# Side-chain replacements in a nanobody against an Oxalobacter phage head-tail joining protein

Target, a phage head-tail joining protein from Oxalobacter: MAFTVEQFNAVEKALANGLLEVDYGGKRVRYRSMDELLRVRNLMRSELTASGLISGGNSNRGPAALAIFSRD

Starting nanobody, numbered sequentially along the chain: QVQLQESGGGLVQPGGSLRLSCTASESDSVIRYMGWYRQISGKERELVARINFILGNIDYSDSVKGRFTITRDNTKNTVYLQMNSLKRGDTAVYYCNAQIFLNGIIQNIWGQGTQVTVSS

The two are predicted to dock like this:
């Protein structure tokens, strides 16, 4: 598996704050645009959903989606 | 569609240096990995060096560690391979590779290859 839920959450946090820099556990990566970061987020969501670590990225059932993002 | 432009390579004496360059055309794809593989005559294509464009990690084969350095241009889809202390065993065709994600599909895009010859 190429990505972790923690890495996905880091991207989501950067997007929510309008930032182009993501901190992956102390390693900072700067992206060229919000469009690029959105595409990175979508790739991470696709892989994590396929591996069953998160639900389809848009849970309609409320709190269960937050618990899935926390997967521990 | 993503296309790769390669440059560099050539003939050099042992102990010499060469620098390869590879640029991926802009697109809606996400580059996951970009770097070089090589094919030494009579052998299978093997990884030389690559950068994870998403997470920033760099992988080197053991045979080139300490002699080759891969870097990225932060403003565009370009990678450079600085090859120092070249040995006859480094003679090969070097292929730029980009692993991209586009339209839900992971694809490997390959360059045409660049000959590097180390000869006394």
């Amino acid at each position: 598996m190429a990505f972790t839920v923690e890495q996905f959450n880091a991207v989501e946090k950067a997007l929510a704050n309008g930032l182009l820099e993501v901190d992956y556990g102390g390693k900072r990566v700067r992206y060229r645009s919000m469009d690029e970061l959105l595409r990175v987020r979508n790739l991470m969501r696709s892989e994590l959903t396929a591996s069953g670590l998160i639900s389809g990225g848009n849970s309609n059932r409320g709190p269960a989606a937050l618990a899935i993002f926390s997967r521990d | 569609q993503v296309q790769l432009q390669e440059s560099g390579g050539g003939l050099v004496q042992p102990g010499g240096s060469l620098r390869l360059s590879c640029t991926a055309s802009e697109s809606d794809s996400v580059i996951r990995y970009m770097g070089w593989y090589r094919q030494i005559s009579g052998k299978e294509r093997e990884l030389v060096a690559r950068i994870n464009f998403i997470l920033g990690n760099i992988d080197y084969s053991d045979s080139v560690k300490g002699r080759f350095t891969i870097t990225r241009d932060n403003t565009k889809n370009t990678v450079y391979l600085q090859m120092n202390s070249l040995k006859r065993g480094d003679t090969a065709v070097y292929y730029c590779n980009a692993q991209i994600f586009l339209n839900g599909i992971i694809q490997n895009i390959w360059g045409q290859g660049t000959q590097v010859t180390v000869s006394s």

All structures and effects on binding described here were computed, and none was measured.

## Trial 1: I54→V

The binder with I54→V in CDR2 was predicted to roughly match its parent, the starting design. I54 had rested against target F3 and formed a backbone hydrogen bond to target Y31. Valine kept both interactions and also met target V40. Elsewhere, binder R32 left target F3, binder R32 and Y33 hydrogen-bonded to the backbone of target M1, and binder F101 reached target N42. The smaller side chain probably sufficed because it remained hydrophobic and β-branched. The parent was retained.

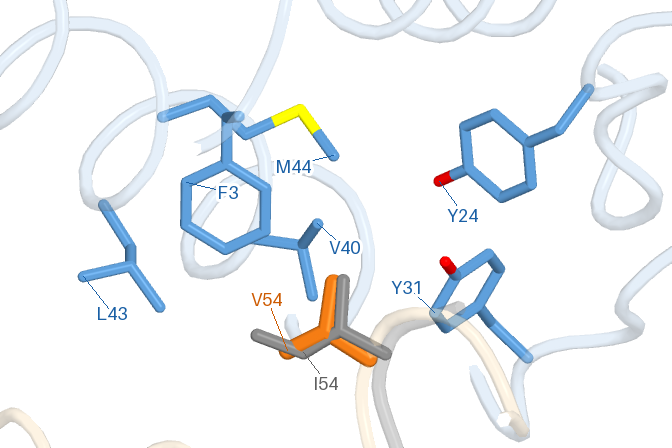
The I54→V site with target F3, Y31 and V40, showing the old side chain in gray, the new one in orange and target residues in blue. Each close-up shows one of several predicted models, with close polar atoms joined by dashes; the text goes by what most predictions agree on, which may be fewer bonds.

## Trial 2: I54→M and G56→T

On this prediction, I54→M with G56→T, both in CDR2, weakened binding. The variant could not be placed reliably on the target, so its contacts were unknown. Methionine removed the β-branch beside target F3, while threonine added bulk where glycine had only grazed target K27 and V29. Either could have disturbed the loop, and neither was kept.

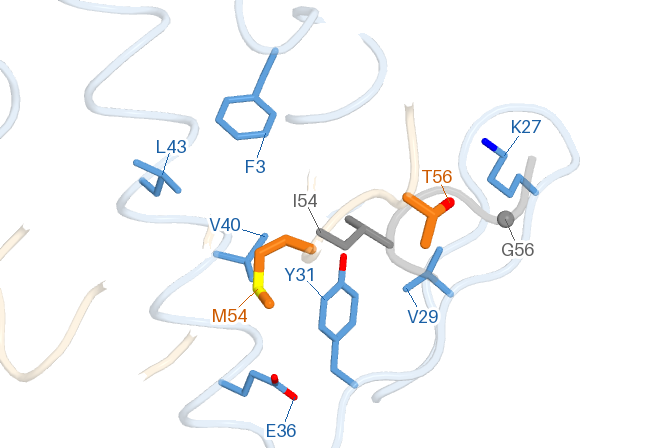
The I54→M and G56→T sites with target F3, K27, V29 and Y31.

## Trial 3: I54→L

Relative to the parent, the I54→L variant was predicted to be the weaker binder, and it was discarded. Its position on the target was also uncertain. Leucine has the same volume as isoleucine but branches one carbon farther from the backbone. Given the tolerance of valine, this suggested that the surface around target F3 required a particular shape as well as hydrophobicity.

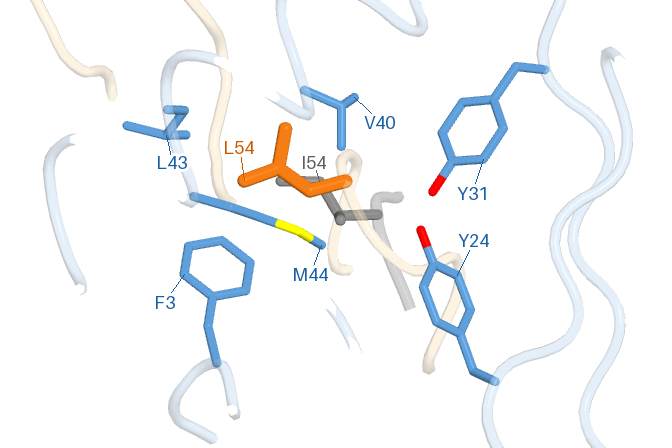
The I54→L site with target F3, Y31, V40 and L43.

## Trial 4: F101→Y

The modelled interface after F101→Y in CDR3 was plausibly more stable, and this variant became the parent. Both rings lay against L43 in a target helix. Binder R32, Y33 and N52 gained contact with target M1, while binder R32 lost contact with target F3. A hydroxyl may suit a ring at the edge of a hydrophobic patch, but no hydrogen bond from it was seen, and the local contacts did not explain the gain.

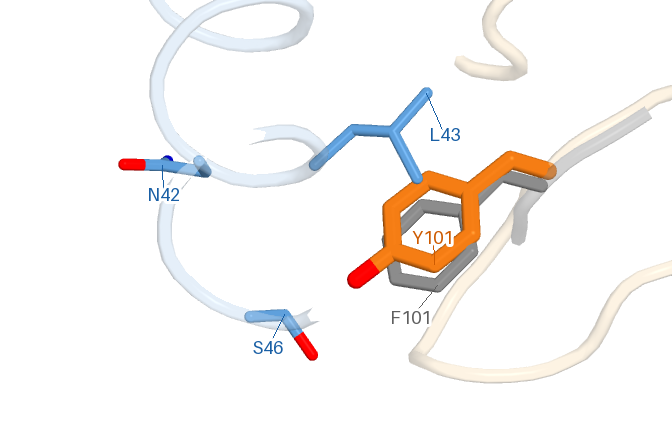
The F101→Y site with target N42, L43 and S46.

## Trial 5: V30→L

Taken alone, V30→L in CDR1 gave a variant expected to bind more tightly than the parent. Valine had touched only target R39, whereas leucine extended to the neighbouring V40 as well. Its longer reach, with the branch farther from the backbone, probably covered the nonpolar face of this helix better. The gain came although binder R32 and Y33 stopped resting on target M1 and binder R32 lost its salt bridge to target E47. L30 was carried forward with Y101.

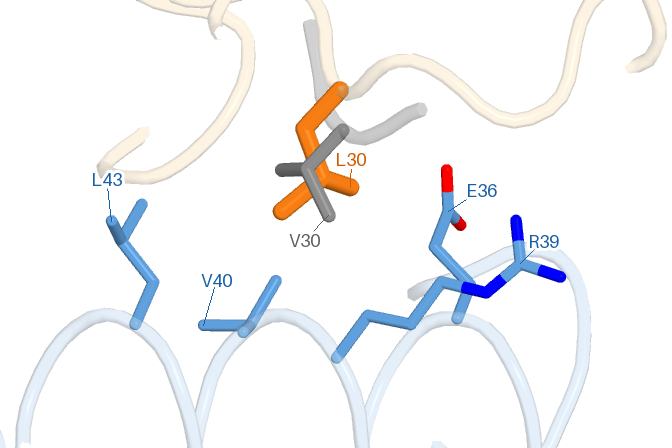
The V30→L site with target E36, R39, V40 and L43.

## Trial 6: E26→W and N57→K

The binder with E26→W in CDR1 and N57→K in CDR2 was predicted to underperform the parent. E26 had formed a salt bridge with target R32, and tryptophan found no lasting contact in its place. Lysine, like asparagine before it, only brushed target K27. The salt bridge between binder D28 and target R39 also disappeared. Lost charge pairing was a likely cause, but this trial could not separate the replacements, and both were dropped.

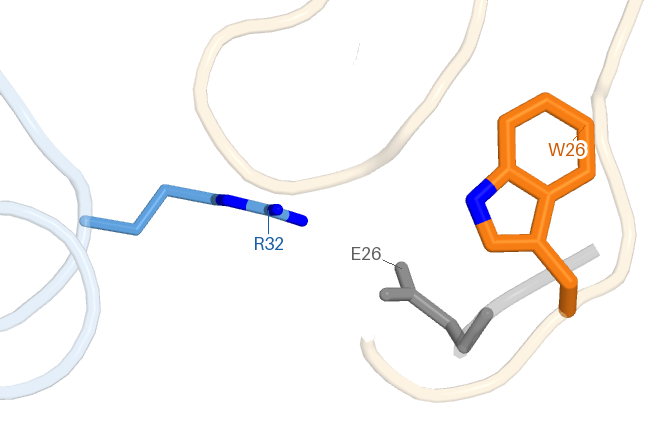
The E26→W site with target R32.

## Trial 7: E26→W

On this prediction, E26→W by itself made binding weaker. Tryptophan again gave up the salt bridge to target R32 without engaging the target elsewhere. This replacement was therefore sufficient for a loss without N57→K, probably because a neutral ring could not stand in for a carboxylate facing arginine. The parent kept E26.

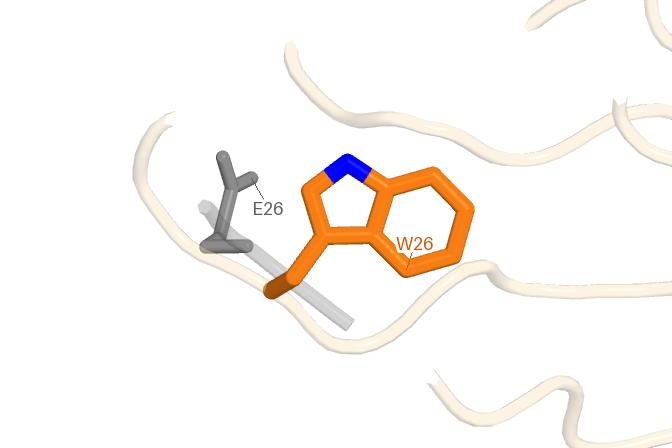
The E26→W site with the old binder laid onto the new pose, where no target residue was close enough to draw.

## Trial 8: L55→R and Y101→W

Compared with the parent, the variant with L55→R in CDR2 and Y101→W in CDR3 was computed to be a much weaker binder. No dependable binding arrangement emerged. L55 had nestled against target F3, Q7 and Y24, a largely aromatic site likely to disfavor a charged side chain. Tryptophan also enlarged the ring that had lain on target L43. The loss could not be assigned to either replacement, and neither was retained.

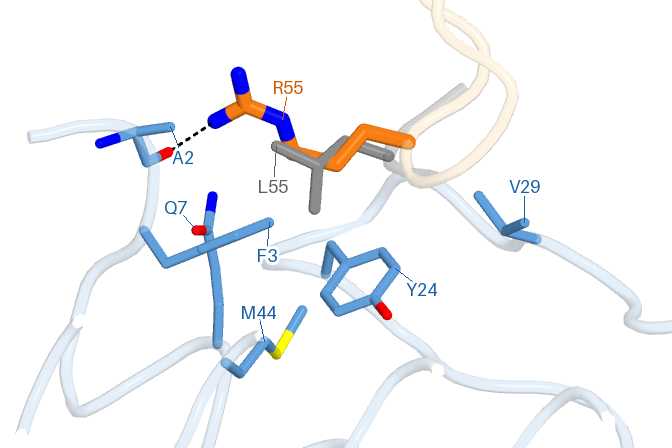
The L55→R site with target F3, Q7 and Y24.

## Trial 9: I54→N and Y101→F

The modelled interface after I54→N and Y101→F was far less stable, and the pair was rejected. The variant had no well-defined placement on the target. Asparagine put a polar amide where isoleucine had contacted target F3 and V40, a probable mismatch. Phenylalanine reversed the favorable replacement of trial 4, so both changes may have contributed.

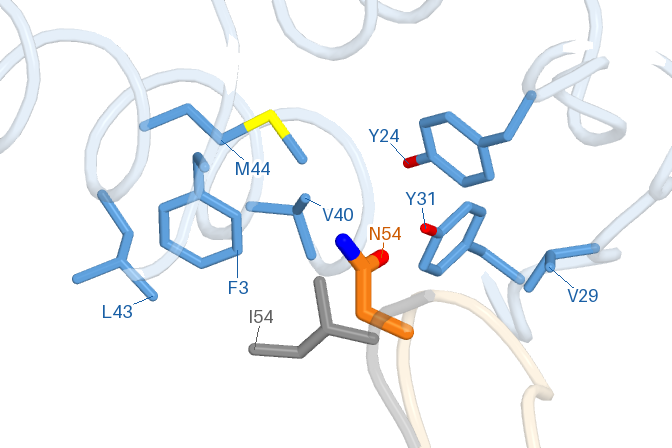
The I54→N site with target F3, Y31 and V40, with the variant laid onto the earlier design's pose.

## Trial 10: D28→Y

Taken alone, the D28→Y variant in CDR1 was expected to bind about as tightly as the parent. Aspartate had engaged target R39 through a salt bridge, close packing and a backbone hydrogen bond. Tyrosine preserved only the hydrogen bond, suggesting that the main chain mattered more here than the charge. The parent was unchanged.

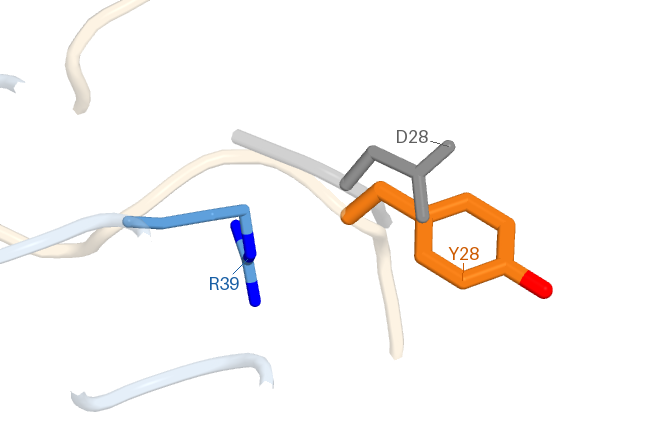
The D28→Y site with target R39.

## Trial 11: G56→E

The binder with G56→E was predicted to underperform the parent and was not adopted. Where glycine had made only marginal contact, glutamate formed a backbone hydrogen bond to target K27 and lay against V29 on the same target strand. Binder R32 also regained its salt bridge to target E47. These added contacts did not explain the loss, although giving up glycine's backbone freedom may have carried a cost.

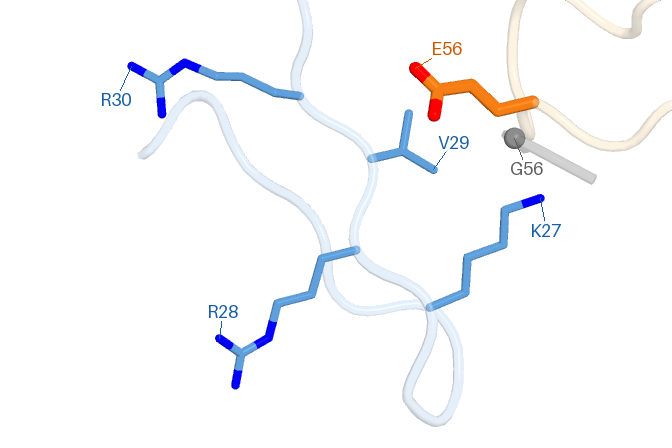
The G56→E site with target K27, R28, V29 and R30.

## Trial 12: G56→E and I106→T

On this prediction, G56→E combined with I106→T in CDR3 strengthened binding, and both entered the parent. E56 made the same contacts with target K27 and V29 as in trial 11. Binder R32 again paired with target E47, and now also touched target F3 and hydrogen-bonded to the backbone of target M1.

Neither isoleucine nor threonine at binder position 106 contacted the target consistently. Because G56→E alone had been unfavorable, I106→T made the difference in this background, perhaps indirectly through the conformation of CDR3. Whether it would help without E56 was not tested.

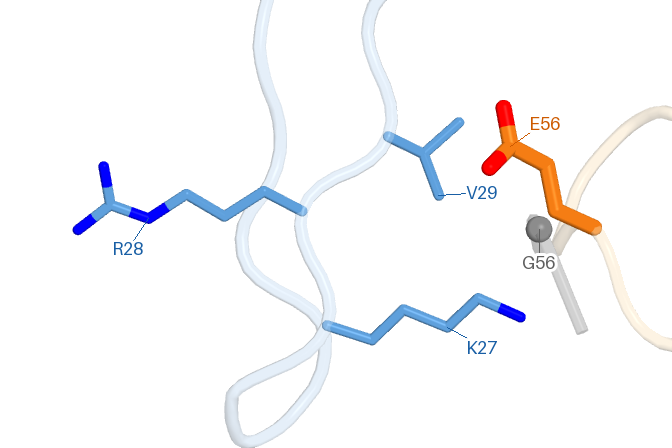
The G56→E site with target K27, R28 and V29.

## Trial 13: L30→I

Against the parent, the L30→I variant was predicted to be a much weaker binder. Leucine had by now spanned target R39, V40 and L43, but isoleucine reached only R39, as the original valine had. Binder Y101 also lost contact with target N42. Both β-branched residues thus fared worse than leucine, suggesting that the bulk had to sit farther from the backbone to cover the helix. L30 was retained.

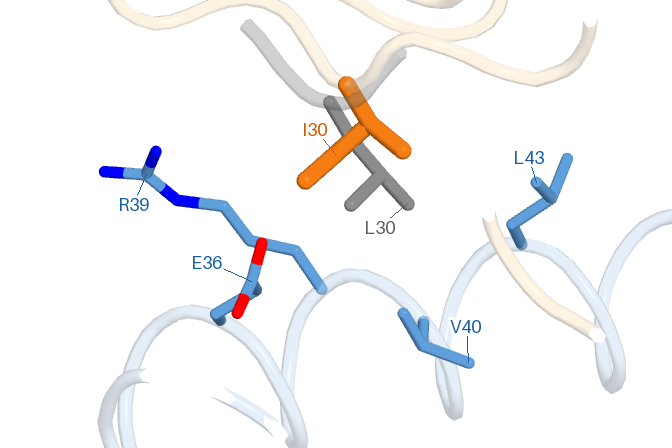
The L30→I site with target R39, V40 and L43.

## Trial 14: S29→R and Y101→H

The modelled interface after S29→R in CDR1 and Y101→H in CDR3 was plausibly less stable. Serine had skimmed target R39, whereas arginine held no persistent contact and may have been repelled by the like charge. The smaller histidine ring kept tyrosine's contact with target L43 but not with N42. Their separate effects were unresolved, and neither was carried forward.

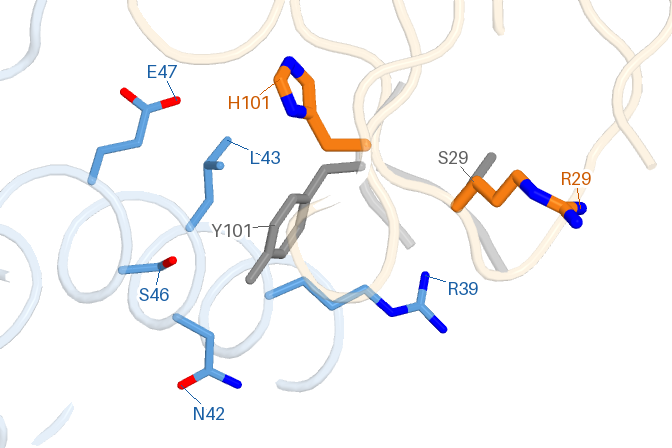
The Y101→H and S29→R sites with target R39, N42 and L43.

## Trial 15: I54→S

Taken alone, I54→S gave a variant expected to bind far less tightly than the parent, and it was discarded. No reliable model of the complex was obtained. Small, polar serine presumably could not replace isoleucine against target F3 and V40. This agreed with the earlier trials at this position, in which only the hydrophobic, β-branched valine had been tolerated.

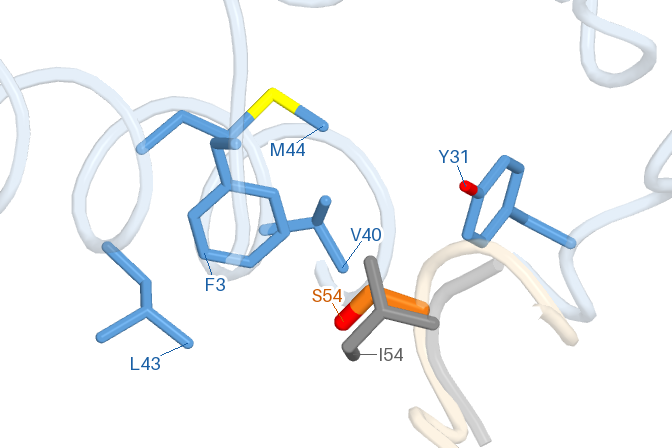
The I54→S site with target F3, Y31, V40 and L43.

## Trial 16: Y33→N

The binder with Y33→N in CDR1 was predicted to roughly match the parent, which was retained. Asparagine lost tyrosine's hydrogen bond to the backbone of target M1 and made no stable contact of its own. Binder R32 let go of target M1 and F3, and binder Y101 left target N42, while binder I54 gained target L43. Contacts with the target's N terminus had come and gone across trials and probably contributed little.

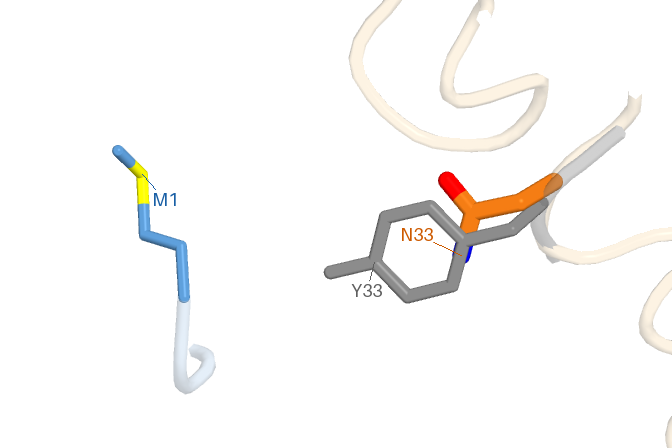
The Y33→N site with target M1.

## Final design

The best design was that of trial 12, carrying V30→L, G56→E, F101→Y and I106→T. It was predicted to bind far better than the starting nanobody, although confidence in its modelled interface was only moderate.

Final sequence: QVQLQESGGGLVQPGGSLRLSCTASESDSLIRYMGWYRQISGKERELVARINFILENIDYSDSVKGRFTITRDNTKNTVYLQMNSLKRGDTAVYYCNAQIYLNGITQNIWGQGTQVTVSS

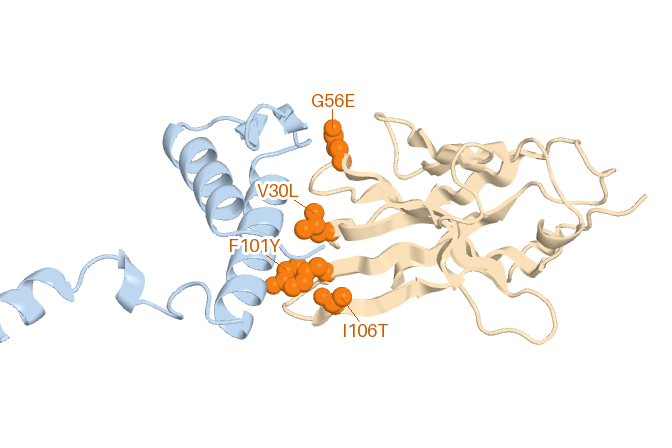
The final complex, with the target in pale blue, the binder in pale orange and side chains differing from the start as orange spheres.

## What the predictions favored

The predictions favored closely fitted hydrophobic side chains on target F3 and the helix bearing R39, V40 and L43. Binder position 30 called for leucine, which reached across that helix, and position 54 for β-branched isoleucine or valine against target F3 and V40. Tyrosine was preferred at binder position 101, beside target N42 and L43. Binder L55 lay against target F3, Q7 and Y24, although its role was never tested alone.

Around these residues, binder positions 28, 54, 55 and 56 made backbone hydrogen bonds, and binder D28 and R32 formed salt bridges with target R39 and E47, respectively. Positions 28 and 33 each tolerated the replacement tried. Glutamate was preferred to tryptophan at binder position 26, although its salt bridge was not among the final contacts, and E56 was favorable only together with T106.

The predictions argued most clearly against β-branching at binder position 30 and against leucine or serine at position 54. Methionine or asparagine at 54, arginine at 29 or 55, and tryptophan or histidine at 101 also warranted caution, but were tested only in pairs. At both 30 and 54, exchanging leucine and isoleucine was enough to weaken predicted binding, so side-chain shape appeared to matter along with hydrophobicity.